# Nanobody on a hemerythrin-like domain: replacement history

The nanobody covers a helical face of the target, a hemerythrin-like domain-containing protein from Myxococcota. Charged side chains of both signs surround small or greasy patches of glycine, alanine, methionine, leucine and isoleucine. Hemerythrin-like domains are typically helical bundles, often with a metal site.

Structures and outcomes alike are computed, not measured, so experiments could disagree.

Target sequence: MSRPEALALQRTLTRSYPDEVSVIQTYREQHRKALEIAERLVAASDAAEDAKATRRTLSELAGALRVHLAMEDRSLYPALAKHTDATIRGTATRFQKEMGGLSDALQDYSQRWTSTAIAGDWAGFRSETRAIVRALDERIRREERELYPLL

Starting nanobody: QVQLVESGGGSVQAGGSLRLSCAASGYTGNLFNMGWFRQAPGKEREGVAALITIRSSTYYADSVKGRFTVSLDNAKNTVYLQMNSLKPEDTALYYCAAGSYKIGRVLGPEEYDYWGQGTQVTVSA

Predicted complex (target, then binder):
Amino acid sequence: MSRPEALALQRTLTRSYPDEVSVIQTYREQHRKALEIAERLVAASDAAEDAKATRRTLSELAGALRVHLAMEDRSLYPALAKHTDATIRGTATRFQKEMGGLSDALQDYSQRWTSTAIAGDWAGFRSETRAIVRALDERIRREERELYPLL
Amino acid sequence: QVQLVESGGGSVQAGGSLRLSCAASGYTGNLFNMGWFRQAPGKEREGVAALITIRSSTYYADSVKGRFTVSLDNAKNTVYLQMNSLKPEDTALYYCAAGSYKIGRVLGPEEYDYWGQGTQVTVSA
Repeated sequence: MSRPEALALQRTLTRSYPDEVSVIQTYREQHRKALEIAERLVAASDAAEDAKATRRTLSELAGALRVHLAMEDRSLYPALAKHTDATIRGTATRFQKEMGGLSDALQDYSQRWTSTAIAGDWAGFRSETRAIVRALDERIRREERELYPLL
Repeated sequence: QVQLVESGGGSVQAGGSLRLSCAASGYTGNLFNMGWFRQAPGKEREGVAALITIRSSTYYADSVKGRFTVSLDNAKNTVYLQMNSLKPEDTALYYCAAGSYKIGRVLGPEEYDYWGQGTQVTVSA
């Protein structure tokens, strides 16, 4: 493989195509929408008035994040772990180790907190909801502040 | 980079107590589970206690239930293992570990990505 061909291949692997920038803009919009739902869920947990309505808000958040986190965890992060730029590889690998558990934590949280469970323990639900939303908020901030600008 | 440094090991007679500390530096958000593991000479490393941070839940190996307590001081970013009623069979090198949240085996060493260097606990008869 000649030197020009090696450079072209490397650029293809590291940049792929303009759609990576478009994908990041899509992720930012998904982040904004997820945080709006999360704010409503925290407010509902504080009000402690309507477990069925609160469960519907929880399901809305879980649905919005299930697809988003799967795309990041199963597509974006593995691709970035193979990036030619060492800073991007290192940041992506570190973030996946540090925050890759959010999808599993969200799944467990959603399975535990049925409307009946919420009605039976608003204080526990409020506490765990705040912990989940804090983890989501931190992942979003770190991705948008520290990872996405490198791309 | 998460770095873990254990301290508090030492020698104690059976029936005694020790408190191990694990100072964490770097990112250790609430999606990290924290664990204590131990390895005696000639044996495999085994899970002793775990803290599921996002749920504030603790788990213990059967051999230490009622005697050991794991806790977290968020202000100091330090995980503790309080070990009471120590027995000679508790003699081992004790490791602190941290790993991202996963469904399932919280006492399995394969679930943890970051490890300290270990602190020795020796319990004499």

Numbering runs sequentially along each chain. In the starting model, CDR1 lies near target residues Met99, Ala135 and Glu138, CDR2 near Arg112, Ala131 and Ile132, and CDR3 along the stretch from Gly101 to Asp108. Each step below is compared with the incumbent, the best design so far.

## 1. Positions 27 and 30

The replacements are tyrosine 27 to lysine and asparagine 30 to arginine, both in CDR1. Tyr27 packs on the target's Glu98, Met99, Glu138 and Arg142 and hydrogen-bonds to Glu138. The side chain of Asn30 hydrogen-bonds to the backbone of Ala131.

The pair is predicted to bind far worse, and the incumbent stays. The model finds no placement it trusts, so there are no new contacts to read. One plausible reason is that lysine gives up the aromatic ring and brings positive charge towards Arg142.

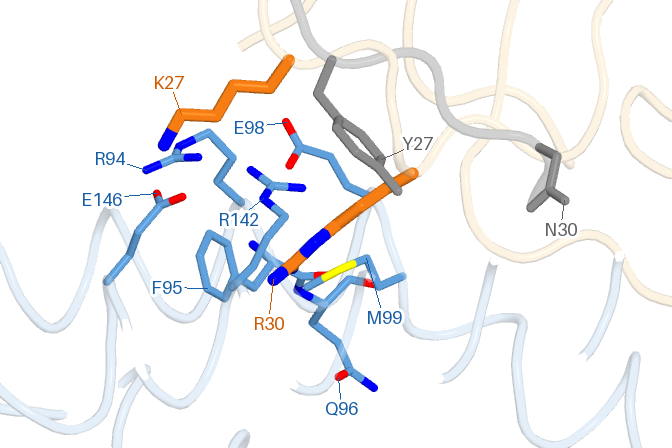
Binder replacements Y27K and N30R laid onto the earlier pose, near target residues Glu98, Met99 and Arg142; old side chains are gray, new ones orange and target residues blue. Each close-up shows one of several predicted models, with close polar atoms joined by dashes; the text counts only contacts that most of the models share.

## 2. Positions 100 and 101

In CDR3, serine 100 becomes asparagine and tyrosine 101 becomes phenylalanine. The Ser100 side chain hydrogen-bonds to the backbone of the target's Gly101. Tyr101 packs on Gly101, Asp104, Ala105 and Asp108, with a hydrogen bond to Asp108.

Together these are expected to hurt badly, and neither is kept. No reliable placement emerges. Phenylalanine keeps the ring but lacks the hydroxyl, so losing the polar contact with Asp108 may contribute.

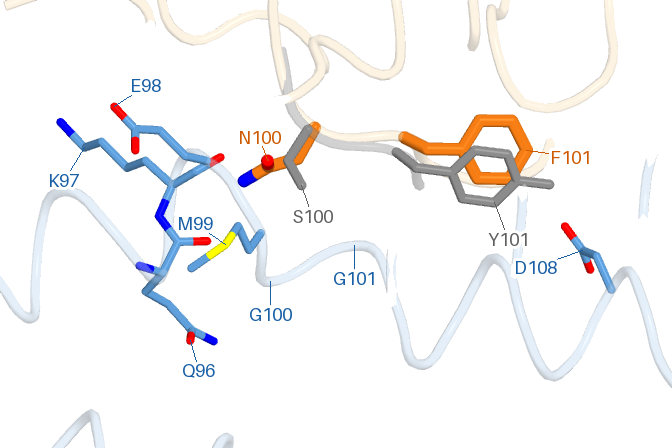
S100N and Y101F laid onto the earlier pose, near target residues Gly101 and Asp108.

## 3. Positions 100 and 101 again

The same two residues, with the contacts just described, now change to charged ones: serine 100 to glutamate and tyrosine 101 to arginine.

Binding is again predicted to be far worse, leaving the incumbent unchanged. The model does not settle on an interface. Arginine could in principle attract Asp104 and Asp108, so charge alone does not account for the result; loss of the aromatic ring is a possible cause.

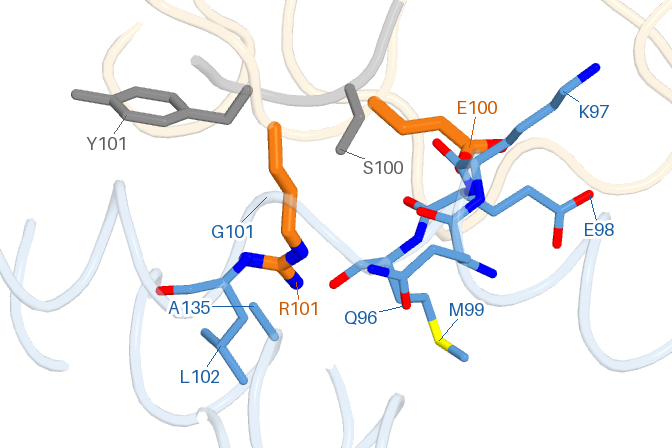
S100E and Y101R laid onto the earlier pose, near target residues Met99, Gly101 and Leu102.

## 4. Positions 30 and 101

Here asparagine 30 and tyrosine 101 both become glycine. The first supplies a side-chain hydrogen bond to the backbone of Ala131; the second supplies packing along Gly101 to Asp108 and the hydrogen bond to Asp108.

This double replacement is expected to hurt severely and is dropped. The predicted complex is too uncertain to interpret. Glycine has no side chain to replace either set of contacts, which probably matters, though the two losses cannot be separated.

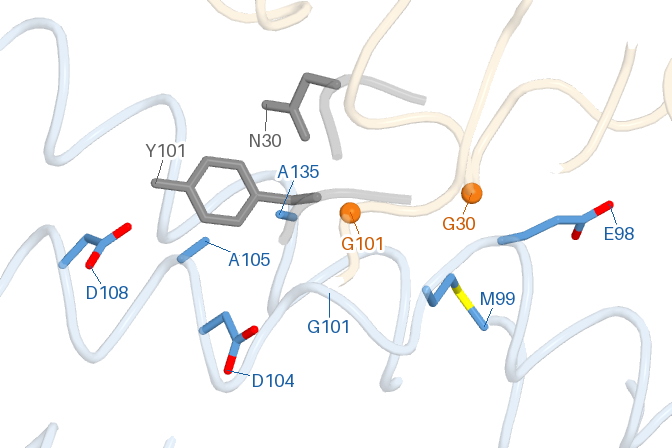
N30G and Y101G laid onto the earlier pose, near target residues Met99, Asp104 and Asp108.

## 5. Positions 54 and 101

Isoleucine 54 in CDR2 becomes leucine, and tyrosine 101 becomes threonine. Ile54 packs on the target's Ala131 and Ile132, while Tyr101 has the same role as before.

The result is predicted to bind far worse, so the incumbent stands. Its interface cannot be modelled reliably. Leucine is close to isoleucine in size and polarity, whereas threonine is much smaller than tyrosine and has no ring; the second replacement is therefore the likelier problem, but this step does not prove it.

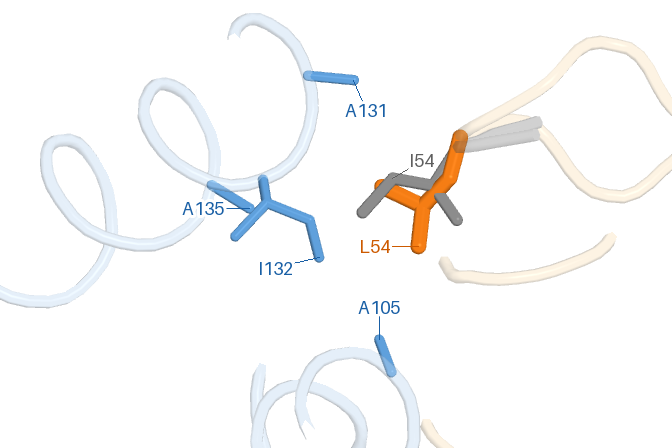
I54L laid onto the earlier pose, near target residues Ala131 and Ile132.

## 6. Positions 27 and 55

Tyrosine 27 and arginine 55 both become leucine. Tyr27 still has its starting contacts with Glu98, Met99, Glu138 and Arg142. Arg55, in CDR2, packs on the target's Arg112 despite the like charges.

Removing that close pair of positive charges might look attractive, yet the design is expected to fare far worse and is set aside. No trustworthy contacts remain. Leucine cannot make the side-chain hydrogen bond that Tyr27 makes to Glu138, a possible part of the cause.

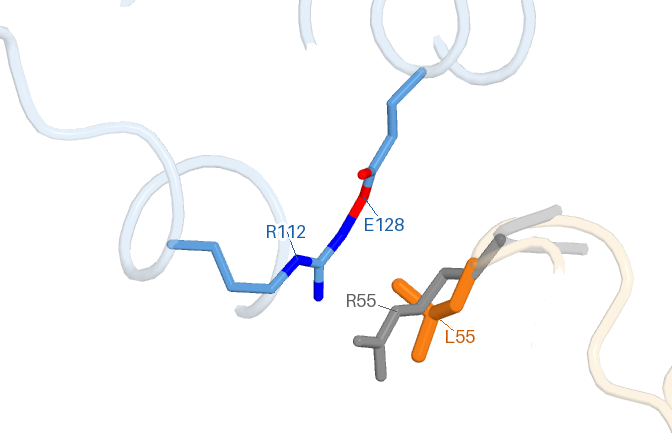
R55L laid onto the earlier pose, near target residues Arg112 and Glu128.

## 7. Positions 29, 99 and 108

Three glycines change: 29 to alanine in CDR1, and 99 to alanine and 108 to serine in CDR3. None has a steady contact with the target.

This set is predicted to bind better, and all three replacements enter the incumbent. The pose shifts. Ala29 now packs on Arg134 and Glu138, and its backbone hydrogen-bonds to Glu138. Thr28 gains a backbone hydrogen bond to Glu138, while Asn30 packs on Met99 and moves its side-chain hydrogen bond from the backbone of Ala131 to that of Ala135. Tyr27 loses its Glu98 packing and Glu138 hydrogen bond. Positions 99 and 108 still touch nothing steadily. The small methyl group of Ala29 may help by adding contact, but the three effects are not separated.

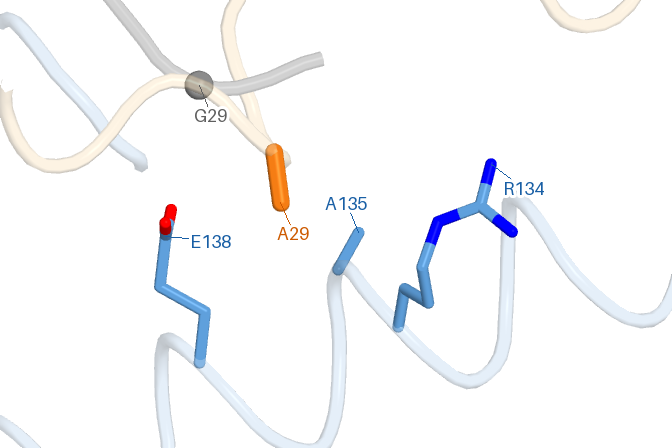
G29A near target residues Arg134, Ala135 and Glu138.

## 8. Positions 54, 101 and 113

The replacements are isoleucine 54 to lysine, tyrosine 101 to isoleucine and aspartate 113 to glutamate. In the shifted pose, Ile54 packs on Ile132 and its backbone hydrogen-bonds to Arg112. Tyr101 keeps its packing and its bond to Asp108, and Asp113 packs on Lys97.

The trio is expected to hurt badly; none is carried forward. The model offers no dependable pose. Lysine puts a positive charge near Arg112 in place of a greasy side chain, a plausible handicap among three changes.

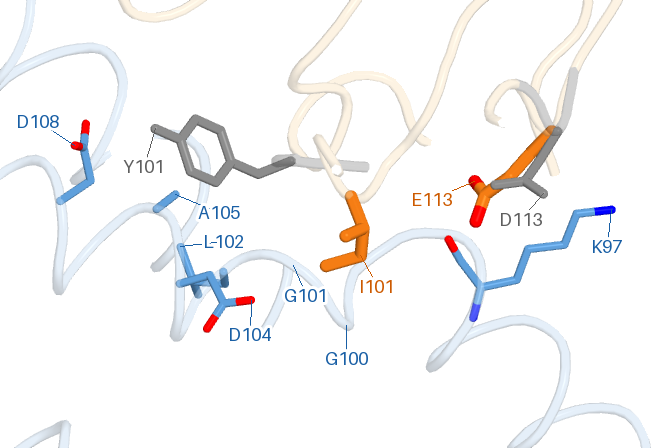
Y101I and D113E laid onto the earlier pose, near target residues Lys97, Asp104 and Asp108.

## 9. Positions 27, 29 and 54

Tyrosine 27 becomes tryptophan, alanine 29 becomes tyrosine and isoleucine 54 becomes asparagine. Tyr27 now packs on Glu138 and Arg142 and hydrogen-bonds to Glu146. Ala29 sits against Arg134 and Glu138, and Ile54 has the contacts given in step 8.

Binding is predicted to drop far below the incumbent, which remains in place. The new contacts cannot be trusted. Tyrosine is far bulkier than alanine, so crowding at position 29 is one possible reason.

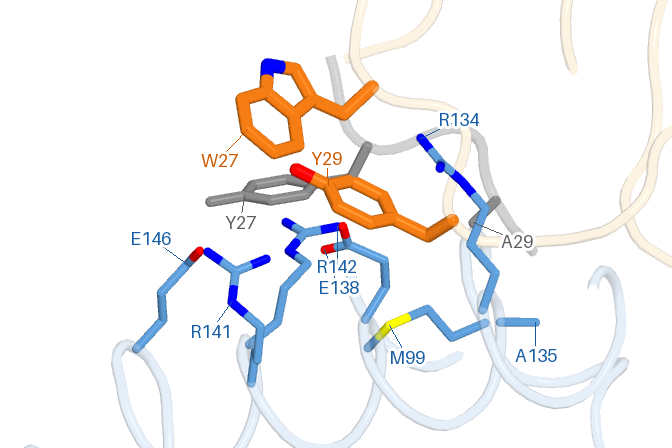
Y27W and A29Y near target residues Arg134, Glu138, Arg142 and Glu146.

## 10. Positions 55 and 114

Arginine 55 becomes histidine and tyrosine 114, in CDR3, becomes glutamine. Arg55 now forms a salt bridge with the target's Asp108 while still packing on Arg112. Tyr114 packs on Glu98 and hydrogen-bonds to it.

The two together are expected to make binding far worse, and both are discarded. No firm pose results. Histidine is shorter than arginine and mostly uncharged at neutral pH, so a weaker pairing with Asp108 may be involved.

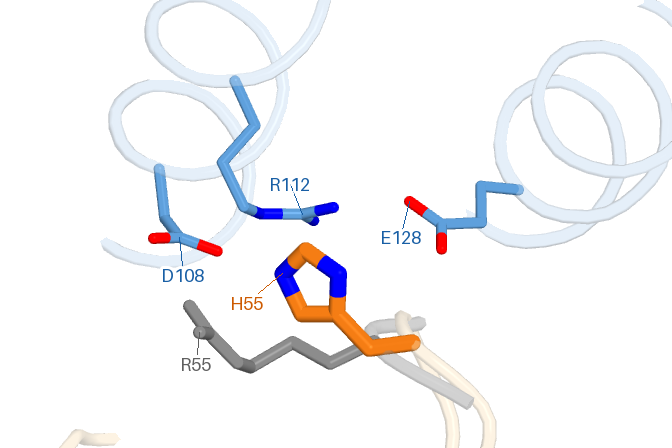
R55H laid onto the earlier pose, near target residues Asp108 and Arg112.

## 11. Positions 27 and 104

Tyrosine 27 becomes histidine and glycine 104, in CDR3, becomes arginine. Tyr27 has its contacts with Glu138, Arg142 and Glu146; Gly104 has none that is steady.

The pair is predicted to bind better and joins the incumbent. His27 packs only on Arg142, and Arg104 makes no steady contact. Elsewhere, Phe32 gains packing on Gly101, Ile54 on Ala131 and Arg55 on Glu128. Against that, Arg55 loses its salt bridge with Asp108, Ser100 its hydrogen bond to the backbone of Gly101, and Ile54 its backbone bond to Arg112. These mixed contacts do not explain the gain.

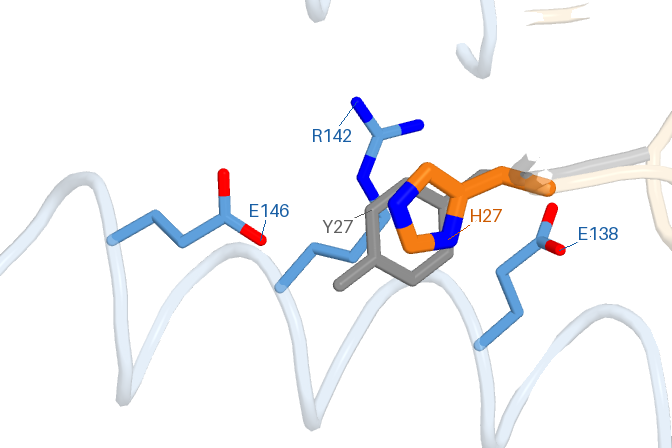
Y27H near target residues Glu138, Arg142 and Glu146.

## 12. Positions 52 and 114

Isoleucine 52 in CDR2 becomes asparagine, and tyrosine 114 becomes phenylalanine. Ile52 has no steady target contact, and Tyr114 now makes only a marginal one with Glu98.

The computed outcome improves again: this version is expected to bind better and becomes the incumbent, with both replacements. Phe114 packs on Lys97 and Glu98, whereas Asn52 still touches nothing steadily. Val2 gains packing on Glu98, His27 on Glu138 and Ser100 on Met99; Ser100 gives up its contacts with Glu98, and Arg55 its packing on Glu128. Phenylalanine's less polar ring may suit this packing role, but the share owed to position 52 is unknown.

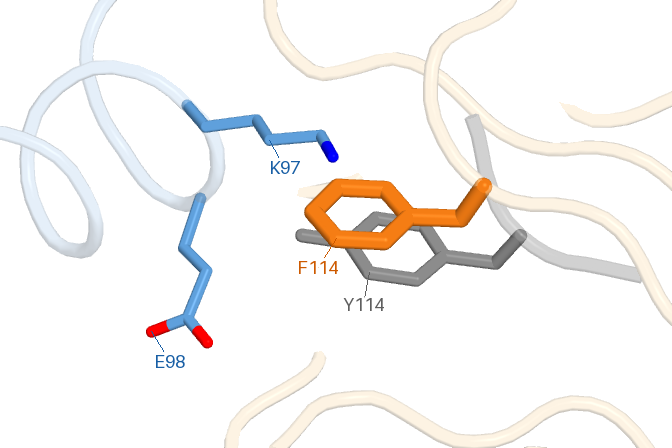
Y114F near target residues Lys97 and Glu98.

## 13. Positions 30 and 55

Asparagine 30 becomes alanine and arginine 55 becomes tyrosine. Asn30 packs on Met99 and Ala135, and hydrogen-bonds through its side chain to the backbone of Ala135 and to Glu138, with a further bond from its own backbone to Glu138. Arg55 packs on Arg112.

This version is predicted to bind far worse and is not adopted. The model no longer places the binder with any certainty. Alanine cannot make the side-chain hydrogen bonds of asparagine, a likely contributor.

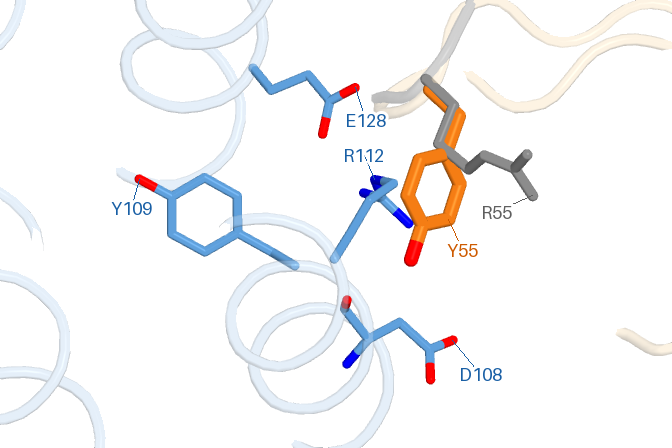
R55Y laid onto the earlier pose, near target residues Asp108, Arg112 and Glu128.

## 14. Positions 54 and 101

Isoleucine 54 becomes proline and tyrosine 101 becomes phenylalanine. Ile54 packs on Glu128, Ala131 and Ile132. Tyr101 now packs on Gln96 and Gly100, and its side chain hydrogen-bonds to the backbone of Gln96.

The combination is expected to hurt badly, so the incumbent stays. This time the contacts can be read, in a shifted pose. Pro54 keeps packing on Glu128 and Ala131 and gains a backbone hydrogen bond to Ser127. Phe101 packs on Gly101, Leu102, Ala105 and Ala135, and Phe32 moves onto Ala131 and Ile132. Val2 loses Glu98, and Thr28 and Ala29 lose their backbone bonds to Glu138. Without its hydroxyl, residue 101 cannot keep the bond to Gln96, which may be part of the cost.

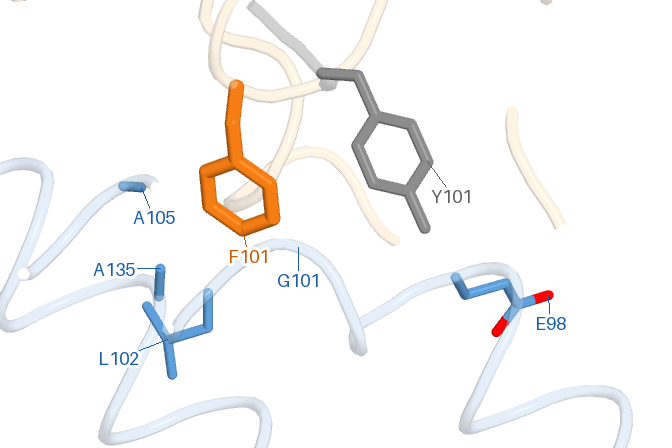
Y101F, with the old binder laid onto the new pose, near target residues Gly101, Leu102 and Ala105.

## 15. Positions 27, 31 and 54

Histidine 27 becomes leucine, leucine 31 becomes valine and isoleucine 54 becomes proline. His27 packs on Glu138 and Arg142, Leu31 has only a marginal contact with Glu98, and Ile54 packs as in step 14.

The triple replacement is predicted to bind far worse and is rejected. It yields no dependable interface. Leucine removes a polar ring from a charged neighborhood, one possible reason among three changes.

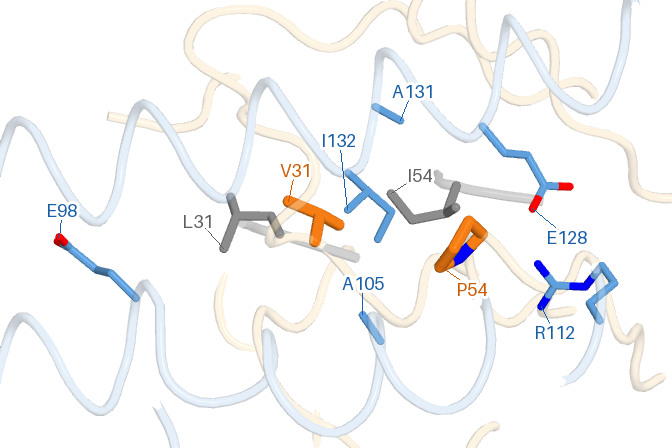
L31V and I54P near target residues Glu98, Glu128, Ala131 and Ile132.

## The final design

The overall best is the incumbent from step 12, predicted to bind far better than the starting nanobody. It carries histidine 27, alanine 29, asparagine 52, alanine 99, arginine 104, serine 108 and phenylalanine 114.

Final nanobody: QVQLVESGGGSVQAGGSLRLSCAASGHTANLFNMGWFRQAPGKEREGVAALNTIRSSTYYADSVKGRFTVSLDNAKNTVYLQMNSLKPEDTALYYCAAASYKIRRVLSPEEYDFWGQGTQVTVSA

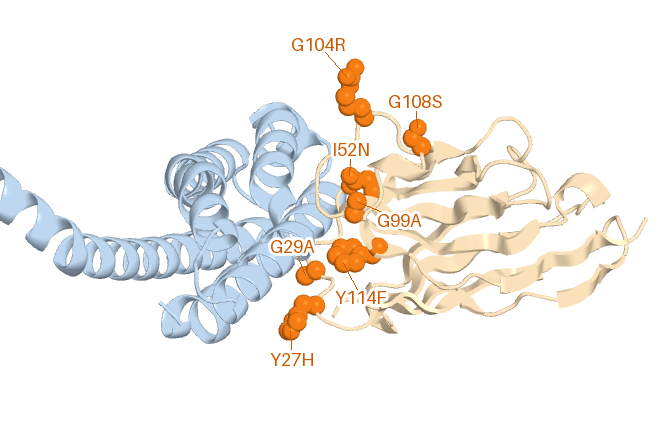
The whole final complex, with the target pale blue, the binder pale orange and side chains that differ from the start as orange spheres.

## What this target wants from a binder

No replacement is tested alone, so these lessons describe what the predictions favor, not proven effects of single residues.

In CDR1, they favor histidine at 27 beside Glu138 and Arg142, in the one combination tried; lysine, leucine and tryptophan all appear in failed sets. A small alanine at 29 fits against Glu138, while tyrosine there belongs to a failed set. Asparagine at 30 is worth keeping for its hydrogen bonds to Glu138 and the backbone of Ala135: arginine, glycine and alanine all coincide with large losses.

In CDR2, isoleucine at 54 suits the greasy patch of Ala131 and Ile132. Every set that replaces it fails, even with the similar leucine, though always alongside other changes. Arginine at 55 also merits keeping despite its closeness to Arg112, since leucine, histidine and tyrosine all accompany losses.

In CDR3, tyrosine at 101 offers both a ring and a hydroxyl, and no set that replaces it succeeds. Serine at 100 is the safer choice over asparagine or glutamate. At 114, an aromatic residue looks suitable, with phenylalanine packing on Lys97 and Glu98.

The pattern to avoid is trading these ring, polar or greasy contacts for a side chain that cannot make them. Contact counts alone are a poor guide: step 11 is predicted to help while losing several.